Designing an antibody Fv against an SCP domain-containing protein from Chitinophagaceae

Target sequence: MVNDYRKTKKLAPLQNNAAIEYQARRHSMDMGTHRIPFGHQGLSFRIKYIQEKVPGATIVGENVAFGNLSAKAVVSGWIKSTEHRKNMEGNFKYTGIGVTRNMQNQLYFTQIFAR

Starting Fv, numbered sequentially along each chain: VH: EVQLVESGGGLVQPGGSLRLSCAASGFTYDDSIDNWVRQAPGKGLEWVGEIRSFELGATTHYAESVKGRFTISRDDSKNSLYLQMNSLKTEDTAVYYCARMSLSKNSENGNWETTYPWGQGTTVTVSS VL: DIVMTQTPLSLSVTPGQPASISCKSSQSLTVGNIYTFLNWVLQKPGQSPQRLIYEASKRDSGVPDRFSGSGSGTDFTLKISRVEAEDVGVYYCMQDYRYITFGQGTKLEIK

Predicted structure:
Amino acid sequence: MVNDYRKTKKLAPLQNNAAIEYQARRHSMDMGTHRIPFGHQGLSFRIKYIQEKVPGATIVGENVAFGNLSAKAVVSGWIKSTEHRKNMEGNFKYTGIGVTRNMQNQLYFTQIFAR
Amino acid sequence: EVQLVESGGGLVQPGGSLRLSCAASGFTYDDSIDNWVRQAPGKGLEWVGEIRSFELGATTHYAESVKGRFTISRDDSKNSLYLQMNSLKTEDTAVYYCARMSLSKNSENGNWETTYPWGQGTTVTVSS
Amino acid sequence: DIVMTQTPLSLSVTPGQPASISCKSSQSLTVGNIYTFLNWVLQKPGQSPQRLIYEASKRDSGVPDRFSGSGSGTDFTLKISRVEAEDVGVYYCMQDYRYITFGQGTKLEIK
């Protein structure tokens, strides 16, 4: 879905990366279980992990969302937000998304972008 | 509040071995990167190596000056960090500190912040 | 390795006067305009090091507001607006972008 948006802007598609997906899923689970607040806390750890596992990764971006939302609704909301949209349009090569449903039936989304 | 206490320092001859321990308390978040840092008498701070928590890959990295001689490990059941030092040289003489990068809630403003508490150090002397 | 270069290496200051310490890194420490991996650490006489500033400009808990950090990319500055006797010690800049490296240290003394 982010790649569909990037296609409409004539940007190169992002490649999925397993290490990035792992960190995105971990962060969604941490937010959903309330071990960490909703937001970007702990991003420095995720950056360091990605830099170790993804050769040449020097630029990182992160988008988060939560609620009873479809993936399409999340992407539409991110496009409407200046800061989130900058990540979706950014000069990145790799991405990973993590989605977790918590016990209150809320979905937590994290998408991480890396060059 | 996170507290770190080093132990195991002492006097050892060149070529000998010594194991340092760092006991940690007050941690509430899973992600951490633990470091050993040393300071030779009258000198500045020098990074020795790191170990990353399980969620960060459980990997270790070392300064070139100690690579192959020192090994860092951790025991999560004891909340402890270790530095095994082998083939010790006189230039390894230093105060050794442990420091842990972790995430914690700031009690003054309620924000979640990266913290970097340091222990008080343990002295290693490598001398004939 | 990322090289950290501090200036000056020694600084004598009259109490109540400002102090400024510069730190330059051999590589950018700012990642994605999001996070800057630059820290300032103080080692008071006879004590272990303690972090003062993280993310280039954020004060650690309990650090007086007379300490301020600034800079981005490769150039960073620590300022003390009004030096007090308790501020004596050695100040290190420290990068934690790729492992850890320290600057040479700046010894702050009272005149």
């Amino acid at each position: 879905m982010v790649n569909d948006y990037r296609k409409t802007k004539k940007l190169a598609p992002l490649q999925n990366n397993a290490a990035i997906e792992y960190q995105a899923r971990r962060h969604s689970m941490d937010m959903g279980t309330h071990r960490i607040p909703f937001g970007h806390q702990g991003l420095s750890f995720r950056i360091k992990y990605i830099q170790e596992k993804v050769p040449g990764a020097t630029i990182v971006g992160e988008n988060v969302a939560f609620g009873n939302l479809s993936a399409k609704a999340v992407v539409s909301g991110w496009i409407k937000s200046t800061e989130h949209r900058k990540n979706m349009e950014g000069n990145f090569k790799y991405t990973g998304i993590g989605v977790t449903r918590n016990m209150q039936n809320q979905l937590y989304f994290t998408q991480i972008f890396a060059r | 509040e996170v507290q770190l206490v080093e132990s195991g320092g002492g006097l050892v001859q060149p070529g000998g071995s010594l194991r340092l321990s760092c006991a940690a308390s007050g941690f509430t978040y899973d992600d951490s990167i633990d470091n050993w840092v040393r300071q030779a008498p009258g000198k500045g701070l020098e990074w020795v190596g790191e170990i990353r928590s399980f969620e960060l890959g459980a990997t270790t990295h070392y300064a070139e000056s100690v690579k192959g001689r020192f090994t860092i490990s951790r025991d999560d059941s004891k909340n402890s960090l270790y530095l095994q030092m082998n083939s010790l040289k006189t230039e390894d003489t230093a105060v050794y500190y442990c420091a842990r990068m972790s995430l914690s809630k700031n009690s003054e403003n309620g924000n979640w912040e990266t913290t970097y508490p340091w222990g008080q150090g343990t002295t290693v002397t490598v001398s004939s | 390795d990322i090289v950290m270069t501090q200036t000056p290496l020694s600084l004598s200051v009259t109490p109540g006067q400002p102090a400024s310490i510069s730190c330059k890194s051999s590589q950018s420490l700012t990642v994605g305009n999001i996070y800057t991996f630059l820290n300032w650490v103080l080692q008071k006489p006879g004590q272990s090091p303690q972090r003062l500033i993280y993310e280039a400009s954020k004060r650690d808990s309990g650090v007086p507001d007379r300490f301020s950090g600034s800079g981005s990319g490769t150039d960073f500055t620590l300022k003390i607006s009004r030096v007090e006797a308790e501020d004596v010690g050695v100040y290190y800049c420290m990068q934690d972008y790729r492992y850890i490296t320290f600057g040479q240290g700046t010894k702050l003394e009272i005149k």

All structures and changes in binding here are computed predictions, and none has been checked by experiment.

What happens with phenylalanine in place of heavy Tyr29, Ile33 and Leu56? The tyrosine hydrogen-bonds to target Asp30 and touches target Ile36, while the other two rest against target Phe45. The variant is predicted to bind more weakly than the starting design, which remains the baseline. No reliable model of the complex emerges to explain why.

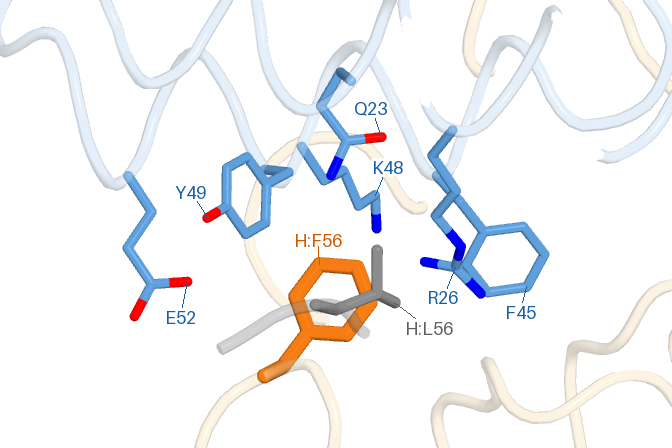
Phenylalanine (orange) in place of heavy Leu56 (gray), with target residues including Arg26, Phe45 and Tyr49 (blue). Each close-up shows one of several predicted models, with close polar atoms joined by dashes; only those that persist from model to model count as bonds in the text.

Heavy Arg52 forms a salt bridge with target Glu52 and a hydrogen bond to the target Lys48 backbone, and heavy Leu103 touches target Ile36 and Gln41. How does isoleucine in place of the arginine fare, with tryptophan in place of the leucine? The predicted effect is strongly negative. The pose is uncertain, but isoleucine cannot supply the arginine's charge, a plausible cost.

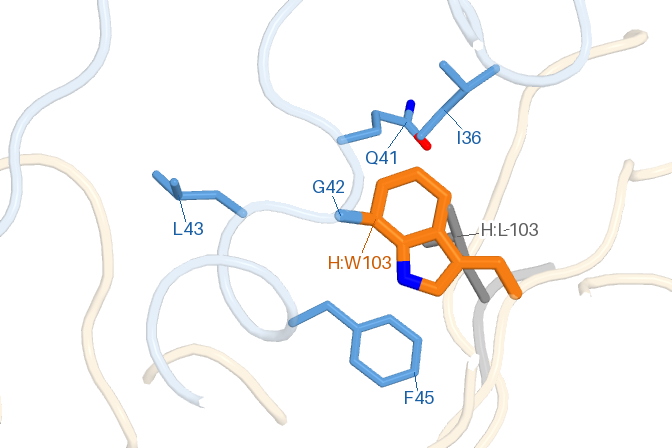
Tryptophan in place of heavy Leu103, near target Ile36, Gln41 and Phe45.

What about glycine in place of heavy Arg52, with isoleucine in place of light Val31, which grazes a patch around target Ile47 and Val60? This is computed to be unfavorable. Its placement is unresolved, though losing the salt bridge may again contribute.

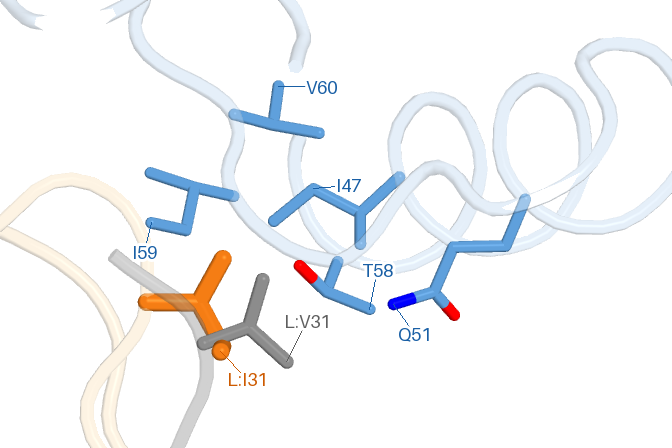
Isoleucine in place of light Val31, near target Ile47, Ile59 and Val60.

Heavy Leu56 meets target Phe45, heavy Gly57 brushes target Tyr49, and light Asp96 pairs with target Lys48. What follows from tyrosine, tryptophan and glutamate in their respective places? The trio is predicted to impair binding greatly. All three side chains grow, so crowding is possible, but there is no dependable structure to show it.

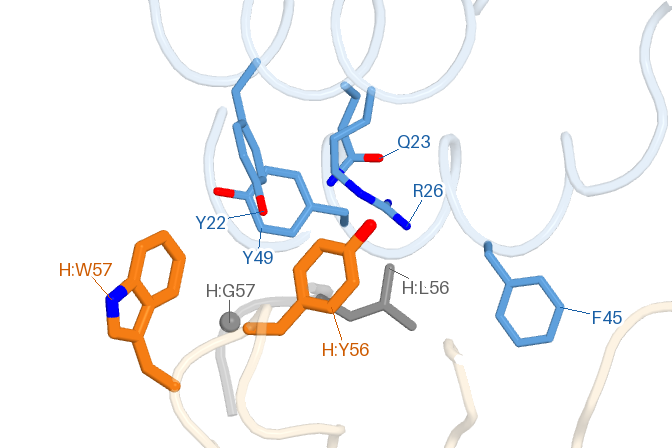
Tyrosine and tryptophan in place of heavy Leu56 and Gly57, overlaid on the baseline pose near target Arg26, Phe45 and Tyr49.

Heavy Met101 lies against target Phe45 and Lys48, and heavy Thr114 just reaches target Ser44. What comes of glutamate in place of Met101 and aspartate in place of Thr114? This design is predicted to bind far more tightly and becomes the baseline. Heavy Glu101 still touches target Phe45, and adds a salt bridge to target Lys48 and a hydrogen bond to target Ser44. Heavy Asp114 only grazes target Gln41. Pairing an acid with the lysine is a likely reason, although the trial does not separate the two mutations.

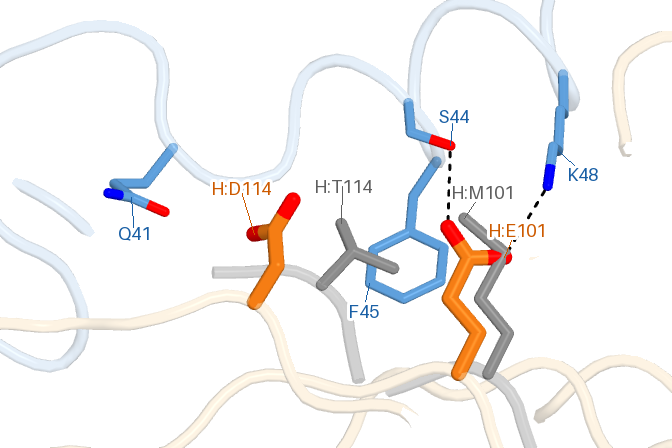
Glutamate and aspartate in place of heavy Met101 and Thr114, with target Gln41, Ser44, Phe45 and Lys48.

Heavy Asp31 pairs with target Arg26, heavy Ser102 skims target Phe45, and heavy Trp112 covers target Arg35, Ile36 and Pro37. What if tryptophan, tyrosine and asparagine take their respective places? The predicted effect is strongly negative. The complex cannot be modelled with confidence, and losing the acid beside target Arg26 is just one candidate cause.

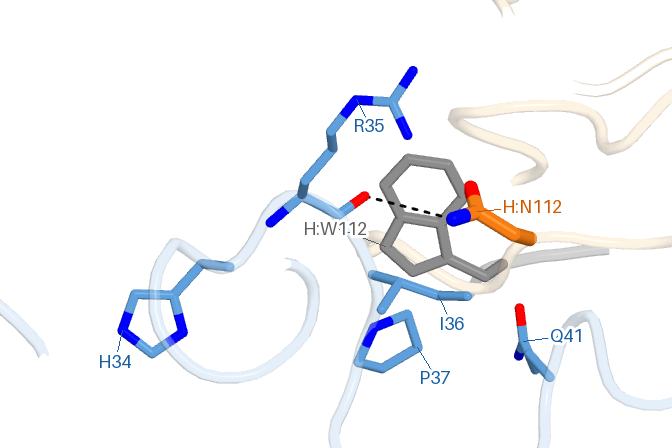
Asparagine in place of heavy Trp112, near target Arg35, Ile36, Pro37 and Gln41.

Heavy Asp30 and Arg52 form salt bridges with target Arg35 and Glu52, and light Tyr97 hydrogen-bonds to target Gln51. How does serine in place of both heavy residues fare, with arginine in place of light Tyr97? The variant is predicted to bind more weakly. Heavy Ser30 finds a hydrogen bond to target Arg26, but heavy Ser52 makes no lasting contact and light Arg97 hardly any. One new hydrogen bond probably cannot repay these losses.

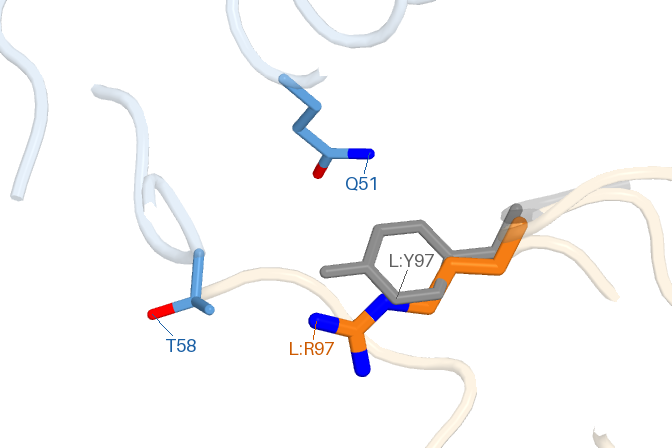
Arginine in place of light Tyr97, with target Gln51 and Thr58.

In this baseline, heavy Tyr29 and Ile33 both touch target Phe45, and heavy Asp114 brushes target Gln41. What results from leucine in place of Tyr29 and glutamine in place of the other two? The combination is computed to be highly unfavorable. Poorer nonpolar packing around target Phe45 could be responsible, though no trustworthy pose confirms it.

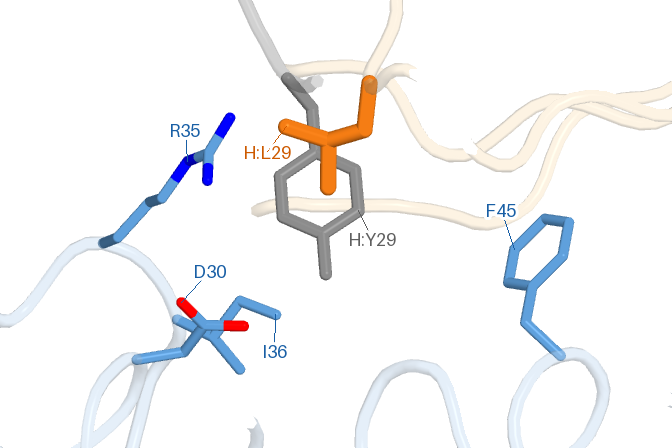
Leucine in place of heavy Tyr29, with target Asp30, Arg35, Ile36 and Phe45.

Heavy Gly57 grazes target Tyr49, heavy Thr59 hydrogen-bonds to target Glu52, and light Asp96 holds target Lys48. What do tryptophan, aspartate and glutamate do in their respective places? They are predicted to impair binding severely. The tryptophan gains a hydrogen bond to target Tyr49, the aspartate pairs with target Lys53, and the glutamate keeps the bridge to target Lys48. However, the aspartate also sits close to target Glu52, which loses its salt bridge to heavy Arg52. Repulsion between the two acids may outweigh the gains.

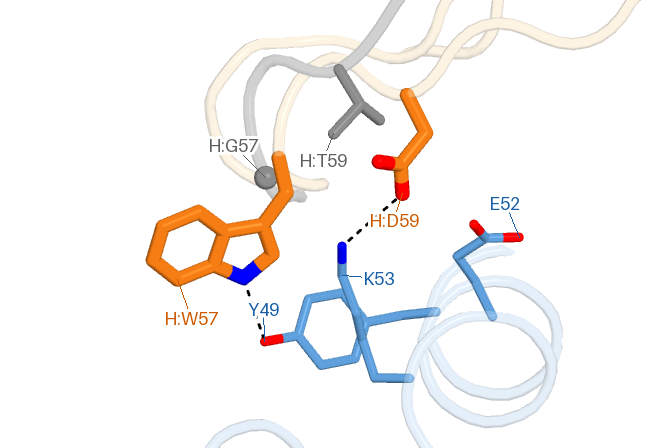
Aspartate and tryptophan in place of heavy Thr59 and Gly57, with target Tyr49, Glu52 and Lys53.

Heavy Glu55 bonds to target Tyr22 and Arg26, heavy Gly57 borders target Tyr49, and light Ile34 touches target Leu43, Val60 and Gly61. What happens with asparagine, methionine and tryptophan in their respective places? The variant is predicted to bind much more weakly. The methionine lies against target Tyr49, but the asparagine loses both polar bonds and the tryptophan retains only target Gly61. The antibody also shifts, breaking bonds to target Glu52, which probably adds to the cost.

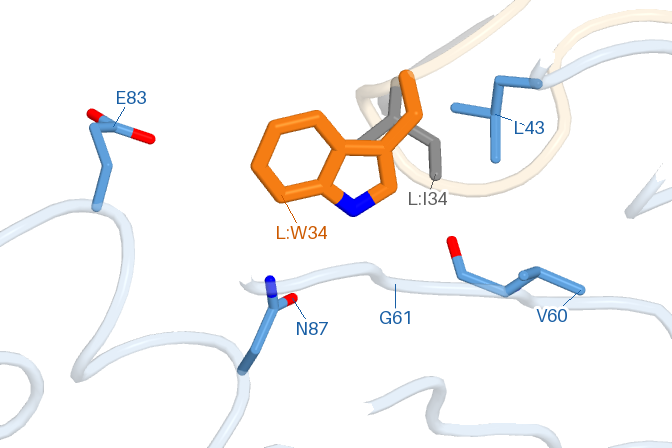
Tryptophan in place of light Ile34, near target Leu43, Val60 and Gly61.

Heavy Ile33 touches target Phe45, heavy Ser102 barely reaches it, and light Tyr35 rests on target Ser44 and Ile47. How do leucine, threonine and isoleucine fare in their respective places? The predicted effect is strongly negative. With no reliable pose, the contacts offer no explanation.

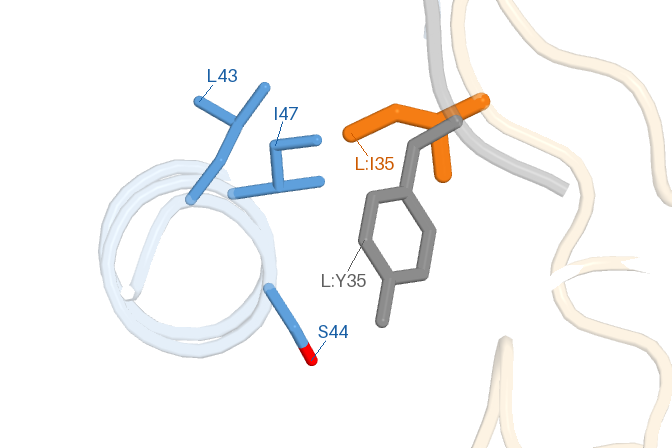
Isoleucine in place of light Tyr35, overlaid on the baseline pose near target Leu43, Ser44 and Ile47.

Heavy Ser32 skims target Phe45, heavy Leu103 touches target Ile36, and light Ile34 meets target Leu43, Val60 and Gly61. What about aspartate, isoleucine and glutamine in their respective places? They are predicted to improve binding, and all three enter the baseline. Heavy Asp32 remains peripheral, while heavy Ile103 settles against target Gln41 and Phe45. Light Gln34 hydrogen-bonds to target Asn87 and the target Glu62 backbone, suggesting that an amide suits this partly polar patch, though the credit cannot be divided.

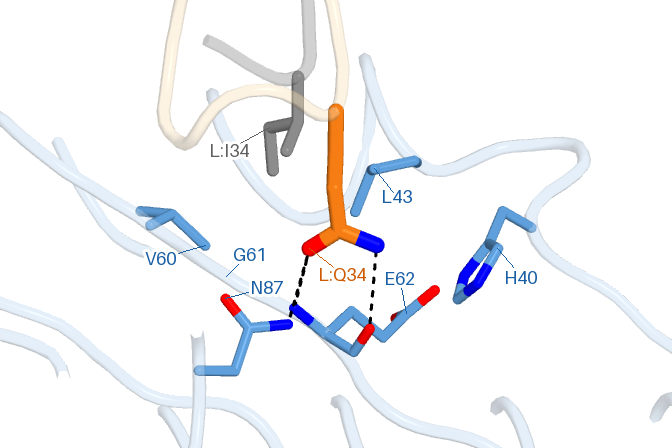
Glutamine in place of light Ile34, near target Gly61, Glu62 and Asn87.

Heavy Ile103 now touches target Gln41 and Phe45, heavy Glu113 brushes target Gln41, and light Tyr35 meets target Ser44. What follows from phenylalanine, tyrosine and asparagine in their respective places? This is computed to be highly unfavorable. The phenylalanine trades target Phe45 for target Ile36 and Pro37, the new tyrosine finds no steady partner, and the asparagine touches target Leu43 and Ile47. Hydrogen bonds to target Asp30 and Gln41 vanish elsewhere, perhaps because the ring at heavy 103 displaces its neighbors.

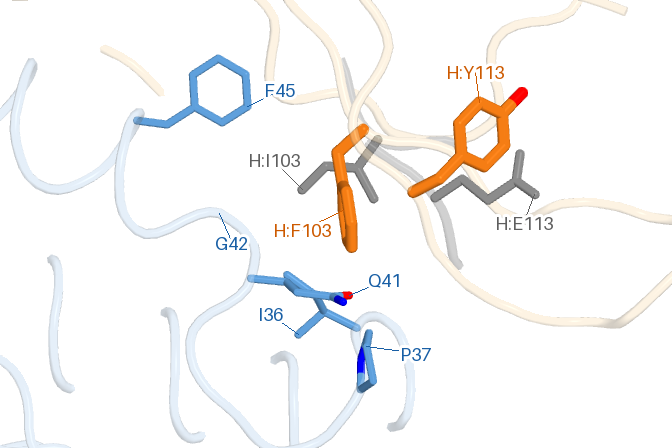
Phenylalanine and tyrosine in place of heavy Ile103 and Glu113, near target Ile36, Pro37, Gln41 and Phe45.

Heavy Trp112 lies on target Arg35 and Pro37, light Tyr97 hydrogen-bonds to target Gln51 and Thr58, and light Thr30 has no consistent contact. What comes of isoleucine in place of Trp112 and leucine in place of both light residues? The predicted effect is positive, and this becomes the baseline. Heavy Ile112 still touches target Pro37 and keeps a backbone hydrogen bond to target Gln41. Light Leu97 only grazes target Gln51, and light Leu30 stays unengaged. These sparser contacts do not explain the gain.

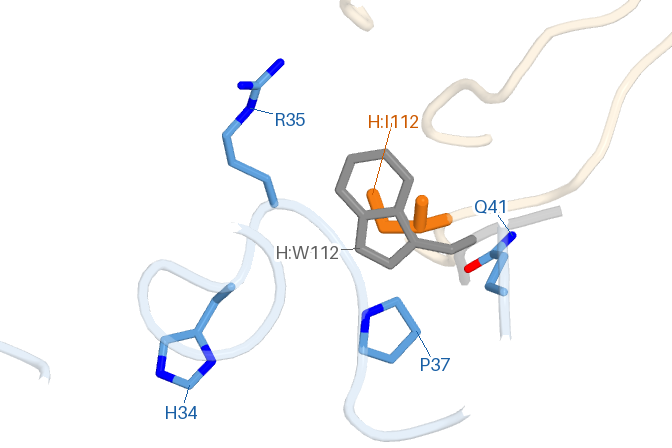
Isoleucine in place of heavy Trp112, with target His34, Arg35, Pro37 and Gln41.

This design is the best overall, carrying heavy Asp32, Glu101, Ile103, Ile112 and Asp114 with light Leu30, Gln34 and Leu97. Its interface is confidently modelled, and it is predicted to bind far more tightly than the start.

Final sequence: VH: EVQLVESGGGLVQPGGSLRLSCAASGFTYDDDIDNWVRQAPGKGLEWVGEIRSFELGATTHYAESVKGRFTISRDDSKNSLYLQMNSLKTEDTAVYYCARESISKNSENGNIEDTYPWGQGTTVTVSS VL: DIVMTQTPLSLSVTPGQPASISCKSSQSLLVGNQYTFLNWVLQKPGQSPQRLIYEASKRDSGVPDRFSGSGSGTDFTLKISRVEAEDVGVYYCMQDLRYITFGQGTKLEIK

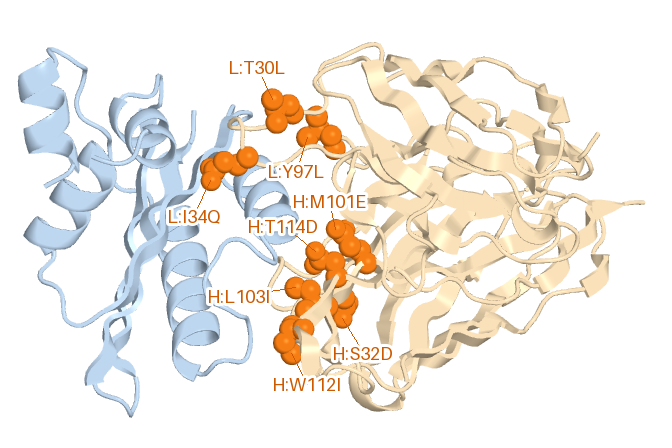
The final complex, with the target pale blue, the binder pale orange and the mutated side chains as orange spheres.

What, then, does this target want? The predictions favor complementary charges: acids at heavy 101 and light 96 for target Lys48, acids at heavy 30 and 31 for target Arg35 and Arg26, and heavy Arg52, supported by heavy Thr59 and His61, for target Glu52. They favor aliphatic side chains at heavy 33, 56 and 103 around target Phe45, aromatic rings at light 35 and 37 over target Ser44 and Ile47, and hydrogen-bonding side chains at heavy 29 and light 34.

Because every trial combines mutations, the cautions are inferences. The predictions disfavor removing heavy Arg52, placing an acid beside target Glu52, replacing heavy Tyr29, heavy Ile33 or light Tyr35, and adding bulk at heavy 56, 57 or 103.